Reading the interface between a minibinder and NfuA

The binder covers a surface made of strands near the target's N-terminus, an adjoining loop and one face of a helix. The target is NfuA, an Fe-S cluster biogenesis protein from Actinomycetes, and the sequence may represent just one domain. All structures and changes in binding described here are computed predictions, unconfirmed by measurement.

Target sequence: MVPVHPQSCPGRPDRLRWILPPGVLSGTGVAAAVPAPLAALLRDGTLAEVRVEPGAVLTTLAAGRAWGRDGARIRSALHAALDEPAGWTAPADPHGDQRLHAAAAELLDGSAGAFARSHGGRMELVDARDGVVTVRMLGACRGCPAAASTLWQRVEEQLRRRCPGLRAVVDAGPAR

Starting binder, 67 residues: RSEEEERELRREAEELMEKEAEKNGVDEDDLERIKADVEAVLLVNPDISREELKQAIYEHFERFLNQ

Computed backbone of the complex, before any changes:
């Protein structure tokens, strides 16, 4: 039996993250197929979504459900499903790059961009592809490693909350 | 499990988490995160034993401290 540990998701009482040992599942994204015990919970309206993350599975309750009522059944179905790792299919998200790009653009136009501008800097979105967001930092933030480090941490954290499949946020370097 | 047994189990768990937080220098915000995670354990494992719950609490602190 694969050990799992539930974690709460801040701001999402309908969601639990189940931490897995490394290497149990491959692939990431909304599961297109899961083994029968877990699939039954999607069909009967107990769960709204099952998502695979690096090292975790995210389960989202359907509307009107509660962890205190359905939690034990979900835990049991998840354990059974994890004993059949071949039954998990998380296809490549065909719009993943587009959604990643949109999320990054919104963030750079919003709170993270505002933070950079308040410190005399600016950020440009260069590319968003294959889980990697490429940003060019301009102005005063380039000359201060501590401010740049803080800004990178905030951008990555905020973007990962919106796009759990994010692999990295990287600096494009100076334009040439 | 009776309502009285459940209340005692939860009281014991909270005491243990507060003790471990003080012992390890875990601040109040982080302790609240650990408490939320342990609540999730209780919600999905209604028949969890006292010993299993203690182990889960220690594992949550271990994971937190190793980040």
């Amino acid at each position: 039996m694969v050990p799992v540990h539930p974690q709460s998701c801040p701001g999402r009482p309908d969601r639990l993250r189940w931490i897995l040992p490394p290497g149990v599942l491959s692939g990431t994204g909304v599961a297109a197929a899961v083994p029968a015990p877990l699939a039954a919970l999607l069909r009967d309206g107990t769960l709204a979504e099952v998502r695979v993350e690096p090292g975790a599975v995210l389960t989202t309750l359907a509307a009107g459900r509660a962890w205190g009522r359905d939690g034990a059944r979900i835990r049991s179905a998840l354990h059974a499903a994890l004993d059949e790792p071949a039954g998990w299919t998380a296809p490549a998200d065909p719009h993943g790059d587009q959604r990643l790009h949109a999320a990054a653009a919104e963030l750079l136009d919003g709170s993270a961009g505002a933070f950079a501008r308040s410190h005399g800097g600016r950020m440009e979105l260069v590319d968003a592809r294959d889980g990697v967001v490429t940003v060019r930092m301009l102005g005063a933030c380039r000359g201060c490693p501590a401010a740049a480090s803080t800004l990178w941490q905030r951008v990555e954290e905020q973007l990962r909350r919106r796009c759990p499949g994010l692999r990295a946020v990287v600096d494009a370097g100076p334009a040439r | 499990r009776s309502e009285e047994e459940e209340r005692e189990l939860r009281r014991e768990a909270e005491e243990l988490m507060e003790k471990e937080a003080e012992k390890n220098g875990v601040d109040e915000d982080d302790l609240e995160r650990i408490k939320a995670d342990v609540e999730a354990v209780l919600l999905v494992n209604p028949d969890i034993s006292r010993e299993e719950l203690k182990q889960a609490i220690y594992e949550h602190f271990e994971r937190f401290l190793n980040q």

At the start, the binder's second helix lies across both parts of the site. Its Asp37 hydrogen-bonds to target Ser8, Ala40 and Val41 meet Leu16 and Pro6 in the strands, and Leu43 and Val44 rest against the target helix. In the following loop, binder Asn45 hydrogen-bonds to target Arg75, while Arg63 on the third helix reaches target His5. Each step is compared with the best design so far.

Step 1. What does Ala40Val + Arg63Lys do to the starting design?

Result: The modelled interaction gets much weaker, and the pair is dropped. Binder Val40 touches target Pro6 and Ser8 as well as the Leu16 that alanine met, while Lys63 only grazes His5 and Gln7. The branched valine may crowd the strands, or arginine's contact with His5 may be missed.

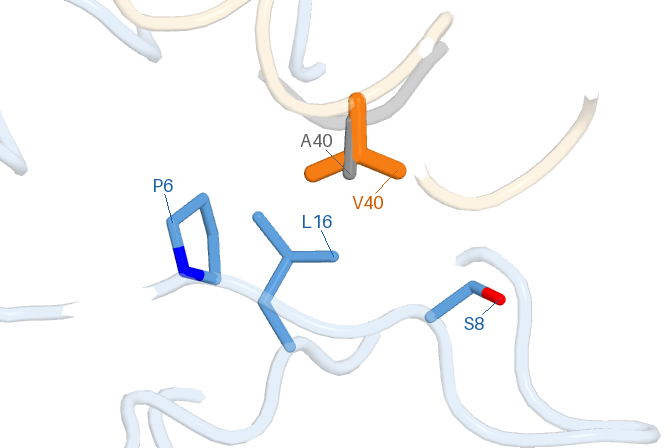
Ala40Val beside target Pro6, Ser8 and Leu16, with the old side chain in gray, the new one in orange and target residues in blue. In every panel, a dashed line is a polar contact in that particular model; the discussion ignores those that don't recur across predictions.

Step 2. How does Asp37Ser + His60Arg, on the second and third helices, fare?

Result: It brings a large predicted loss and is discarded. Binder Asp37 had lain against target Gln7 and hydrogen-bonded to Ser8, including its backbone, while His60 brushed Pro6. The variant cannot be placed reliably, so its contacts are unknown. Serine may be too short to replace aspartate, though Arg60 could also be responsible.

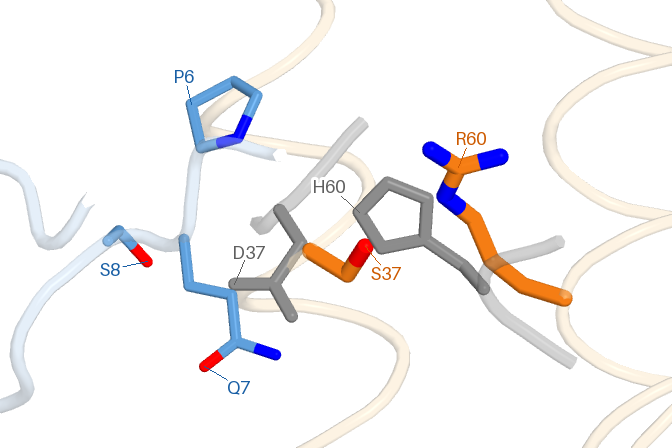
Asp37Ser + His60Arg with target Pro6, Gln7 and Ser8.

Step 3. What follows from adding negative charge with Ala36Asp + Asn45Asp?

Result: Predicted binding is about the same, so the starting design stays. Binder Asp45 forms a salt bridge with target Arg75 in place of asparagine's hydrogen bond, and position 36 still only skims Ser8. The charges are complementary, but water may compete for them enough to cancel any benefit.

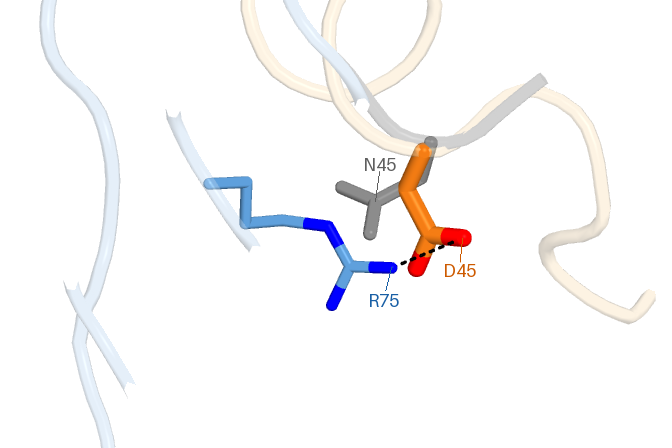
Asn45Asp beside target Arg75.

Step 4. What happens with Met17Ile + Glu59Phe, on the first and third helices?

Result: The modelled interaction gets stronger, and both substitutions are carried forward. Binder Glu59 hardly reached target His5, whereas Phe59 rests against both His5 and Ile19, a ring and a hydrocarbon side chain that suit an aromatic partner. Binder His60 also gains a hydrogen bond to the backbone of target Pro6. Position 17 makes no lasting target contact either way, so Phe59 is the likelier cause, although it is not tested alone.

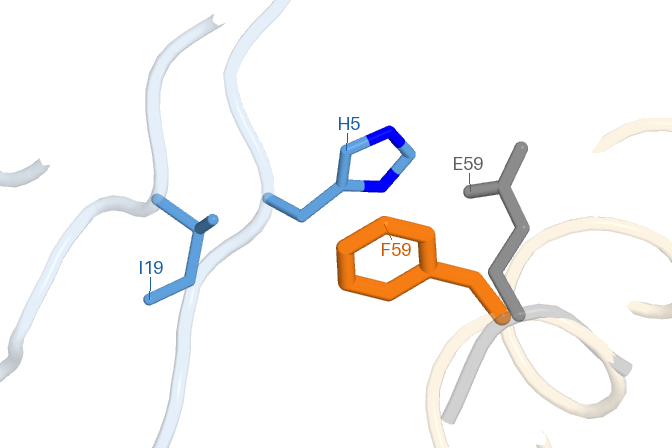
Glu59Phe with target His5 and Ile19, the old binder laid onto the new pose.

Step 5. How does Arg33Met + Ala36Tyr, both on the second helix, compare?

Result: There is no clear predicted change, and neither is kept. Binder Met33 leans on target Pro10 as arginine did, and Tyr36, despite its size, remains at the fringe of Ser8. Binder Arg63 picks up target Ile19 without evident benefit.

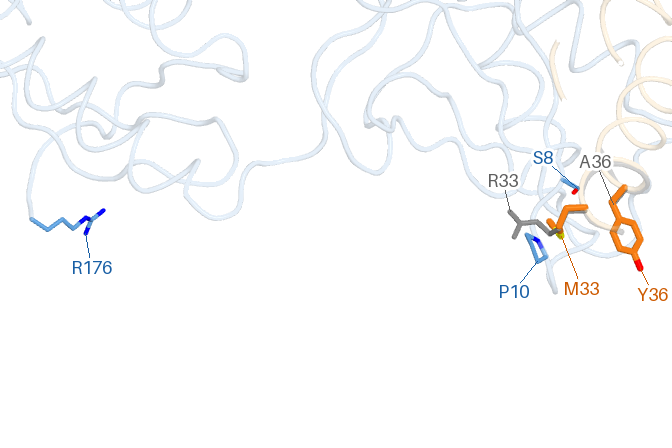
Arg33Met + Ala36Tyr with target Ser8, Pro10 and Arg176.

Step 6. What is the effect of Arg33Leu + Pro46Thr?

Result: The modelled interaction holds level, and the pair is set aside. Binder Leu33 also meets target Pro10, suggesting that this contact needs no charge. In the binder's loop, Thr46 sits more loosely against target Ala72 than proline did and Asn45 slips from Arg75, while Arg63 again reaches target Ile19.

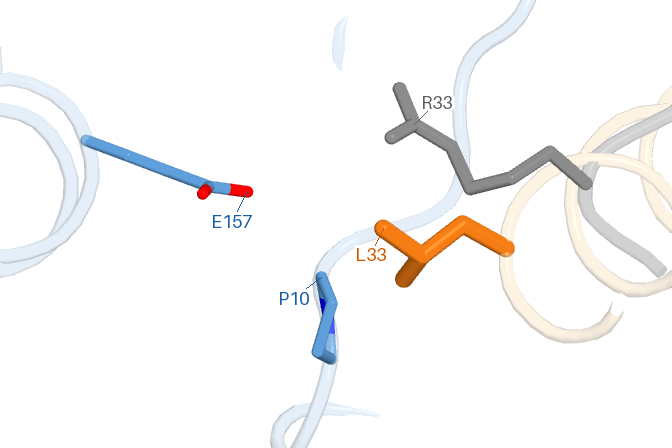
Arg33Leu with target Pro10 and Glu157.

Step 7. Where does Leu43Asn + Arg63Ala leave the design?

Result: Predicted strength is essentially unchanged, so the step 4 design remains. Binder Asn43 lies against target Trp67 and Gly68, where leucine met Trp67 in that design. Ala63 gives up arginine's faint contact with target Gln7. Neither larger side chain seems essential here.

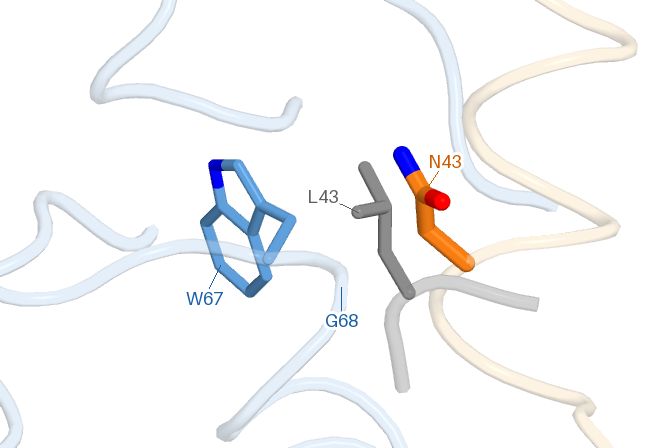
Leu43Asn beside target Trp67 and Gly68.

Step 8. What comes of Val41Thr + His60Tyr, on the second and third helices?

Result: This is a predicted gain, and the variant becomes the best design so far. Binder Tyr60 keeps the hydrogen bond to the backbone of target Pro6 and trades contact with Gln7 for His5 and Pro6. Thr41 draws back from Pro6, while binder Ala40 now meets it and Arg63 meets target Ile19. Aromatic rings often sit well against proline, which may explain the gain, but the two substitutions are not separated.

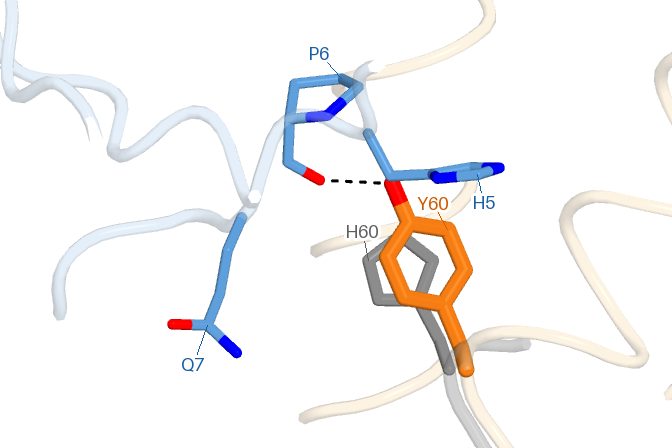
His60Tyr with target His5, Pro6 and Gln7.

Step 9. How does the design respond to Arg33Gln + Val44Thr + Phe64Leu?

Result: The modelled interaction strengthens, and all three are retained. Binder Gln33 hydrogen-bonds to the backbone of target Ser8, whereas arginine rested on Pro10. Thr44, shaped much like valine, keeps target Trp18, Gly71 and Arg75 but loses Pro6. Position 64 has no persistent target contact before or after. Binder Ala40 gains target Leu16, and Asp37 loses its bond to the Ser8 side chain while keeping the backbone one. Glutamine's new bond is a plausible, unisolated contributor.

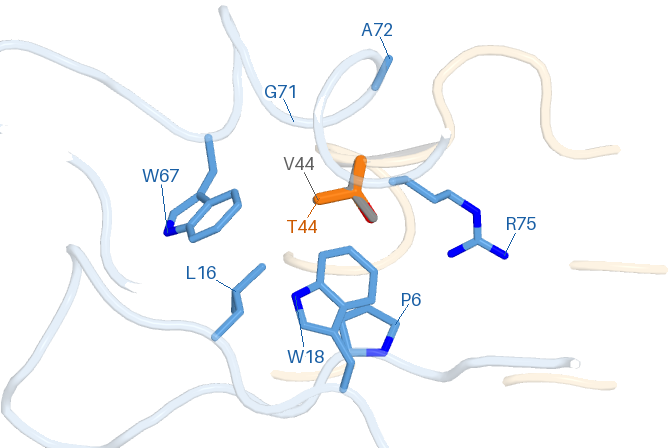
Val44Thr among target Pro6, Leu16, Trp18, Trp67, Gly71, Ala72 and Arg75.

Step 10. What does Asp37Asn + Thr44Val + Asn45Arg do?

Result: It gives neither a predicted gain nor a loss, and is not adopted. Binder Asn37 preserves the contact with target Gln7 and the bond to the Ser8 backbone, so shape may matter more than charge there. Val44 has the same partners as threonine. Arg45 puts a positive charge close to target Arg75 with no apparent net penalty.

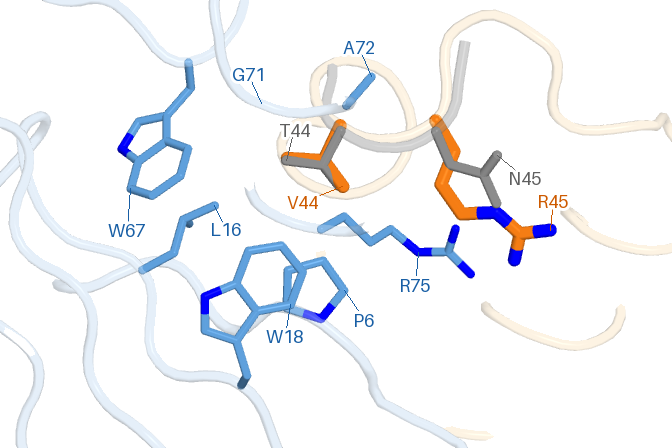
Thr44Val + Asn45Arg with target residues including Trp18, Gly71 and Arg75.

Step 11. How does Ala36Pro + Asp37Tyr, at neighboring helical positions, turn out?

Result: The predicted loss is large, and the pair is rejected. No trustworthy binding arrangement emerges. Proline lacks the backbone NH that a helix uses and may distort the binder, while tyrosine may be too bulky for aspartate's place against target Gln7 and Ser8.

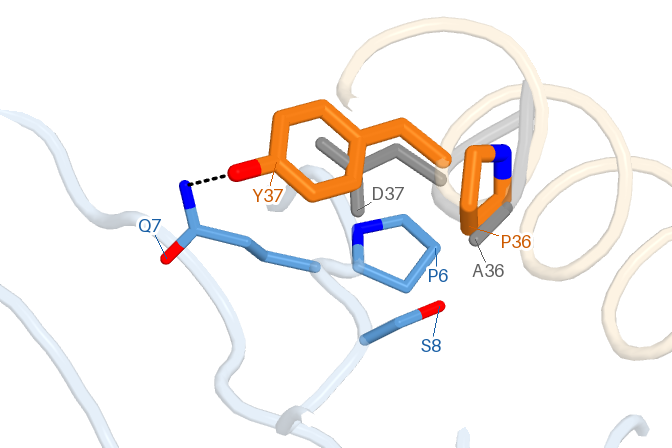
Ala36Pro + Asp37Tyr with target Pro6, Gln7 and Ser8.

Step 12. What changes with Asp37Asn + Leu43Tyr + Arg63Tyr?

Result: Modelled binding stays roughly even, leaving the step 9 design in place. Binder Asn37 again holds aspartate's contacts. Tyr63 keeps target Ile19 and adds a hydrogen bond to Arg17, and binder Thr44 gains one to target Arg75. However, Tyr43 only skims target Trp67, Gly68, Gly71 and Ala72, where leucine sat closely on the first two. These effects may offset each other.

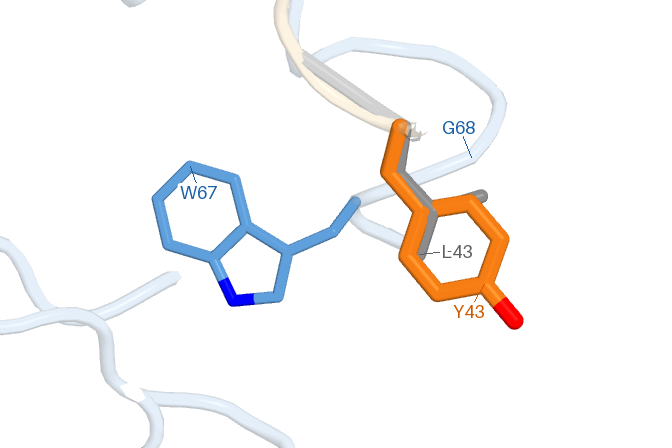
Leu43Tyr beside target Trp67 and Gly68.

Step 13. What about Ala56Glu + Phe59Tyr + Arg63Lys, all on the third helix?

Result: The modelled interaction weakens sharply, and none is kept. Before, binder Ala56 grazed target His5, Phe59 covered His5 and Ile19, and Arg63 met Ile19. The variant's placement is too uncertain to show what replaces these contacts. Added charge or a hydroxyl might disturb this patch, but no single cause can be assigned.

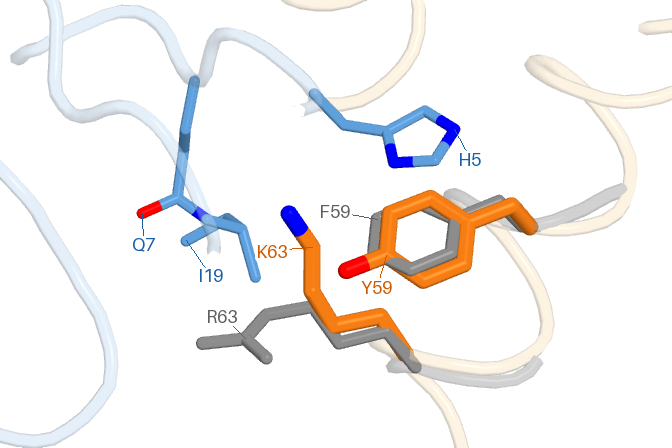
Phe59Tyr + Arg63Lys with target His5, Gln7 and Ile19, the variant laid onto the earlier design's pose.

Step 14. How does Phe59Trp + Tyr60His + Arg63Ile perform?

Result: A large predicted loss rules it out. Binder Trp59 still covers target His5 and Ile19, but His60 only brushes His5 and Pro6 and lacks tyrosine's backbone hydrogen bond. Ile63 leaves target Ile19 and scarcely reaches Gln7. Since histidine made that bond in step 4, the change at position 60 may be costly partly because of its new neighbors.

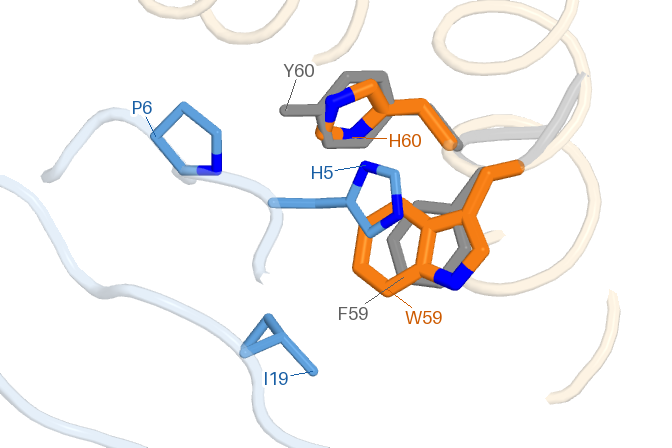
Phe59Trp + Tyr60His with target His5, Pro6 and Ile19, the old binder laid onto the new pose.

Step 15. What is the outcome of Gln33Arg + Asp37Glu + Leu43Phe on the second helix?

Result: The modelled interaction is far weaker, with no dependable pose, and the variant is abandoned. It replaces both binder residues that bonded to the backbone of target Ser8, plus the leucine against Trp67 and Gly68. Earlier designs accommodate Arg33, and Tyr43 is tolerated in step 12, so glutamate's extra length is a reasonable suspect, though unproven.

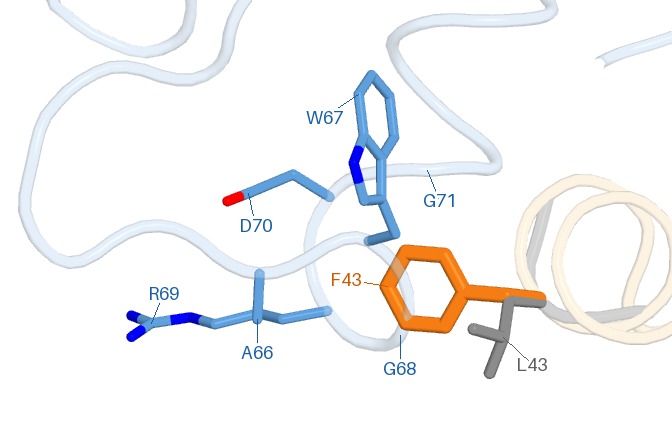
Leu43Phe with the target stretch from Ala66 to Gly71, the variant laid onto the earlier design's pose.

The best design overall comes from step 9 and carries Met17Ile + Arg33Gln + Val41Thr + Val44Thr + Glu59Phe + His60Tyr + Phe64Leu. It shows a large predicted gain over the start, and its interface is modelled with confidence.

Final binder: RSEEEERELRREAEELIEKEAEKNGVDEDDLEQIKADVEATLLTNPDISREELKQAIYFYFERLLNQ

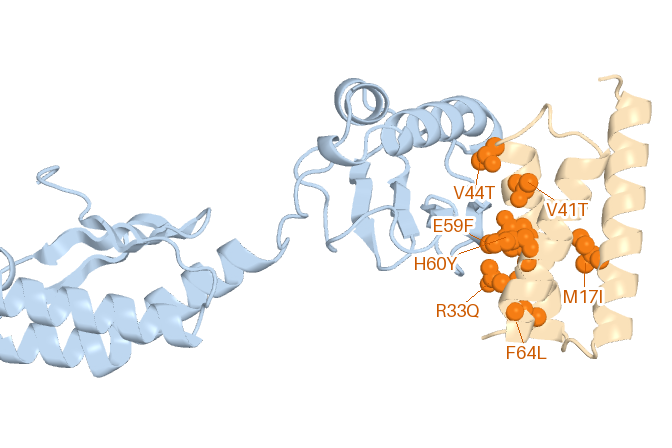
The whole final complex, with the target pale blue, the binder pale orange and side chains that differ from the start as orange spheres.

The predictions favor a binder that covers the target's strands with aromatic rings and hydrogen-bonds to their backbone. Binder Phe59 lies on target His5 and Ile19, and Tyr60 lies on His5 and Pro6 while bonding to the Pro6 backbone. Binder Gln33 and either Asp37 or Asn37 engage the backbone of target Ser8. Small Ala40 fits against target Pro6 and Leu16, and compact threonine or valine at binder position 44 suits target Trp18, Gly71 and Arg75. Binder positions 43, 45, 46 and 63 complete the interface and accept some variety, with no clear reward for a salt bridge to target Arg75.

The predictions argue for caution with serine, glutamate or tyrosine at binder position 37, proline at 36, valine at 40, lysine at 63, and replacement of the Phe59 and Tyr60 pair. Each appears only alongside other substitutions, so these warnings are inferences from combinations.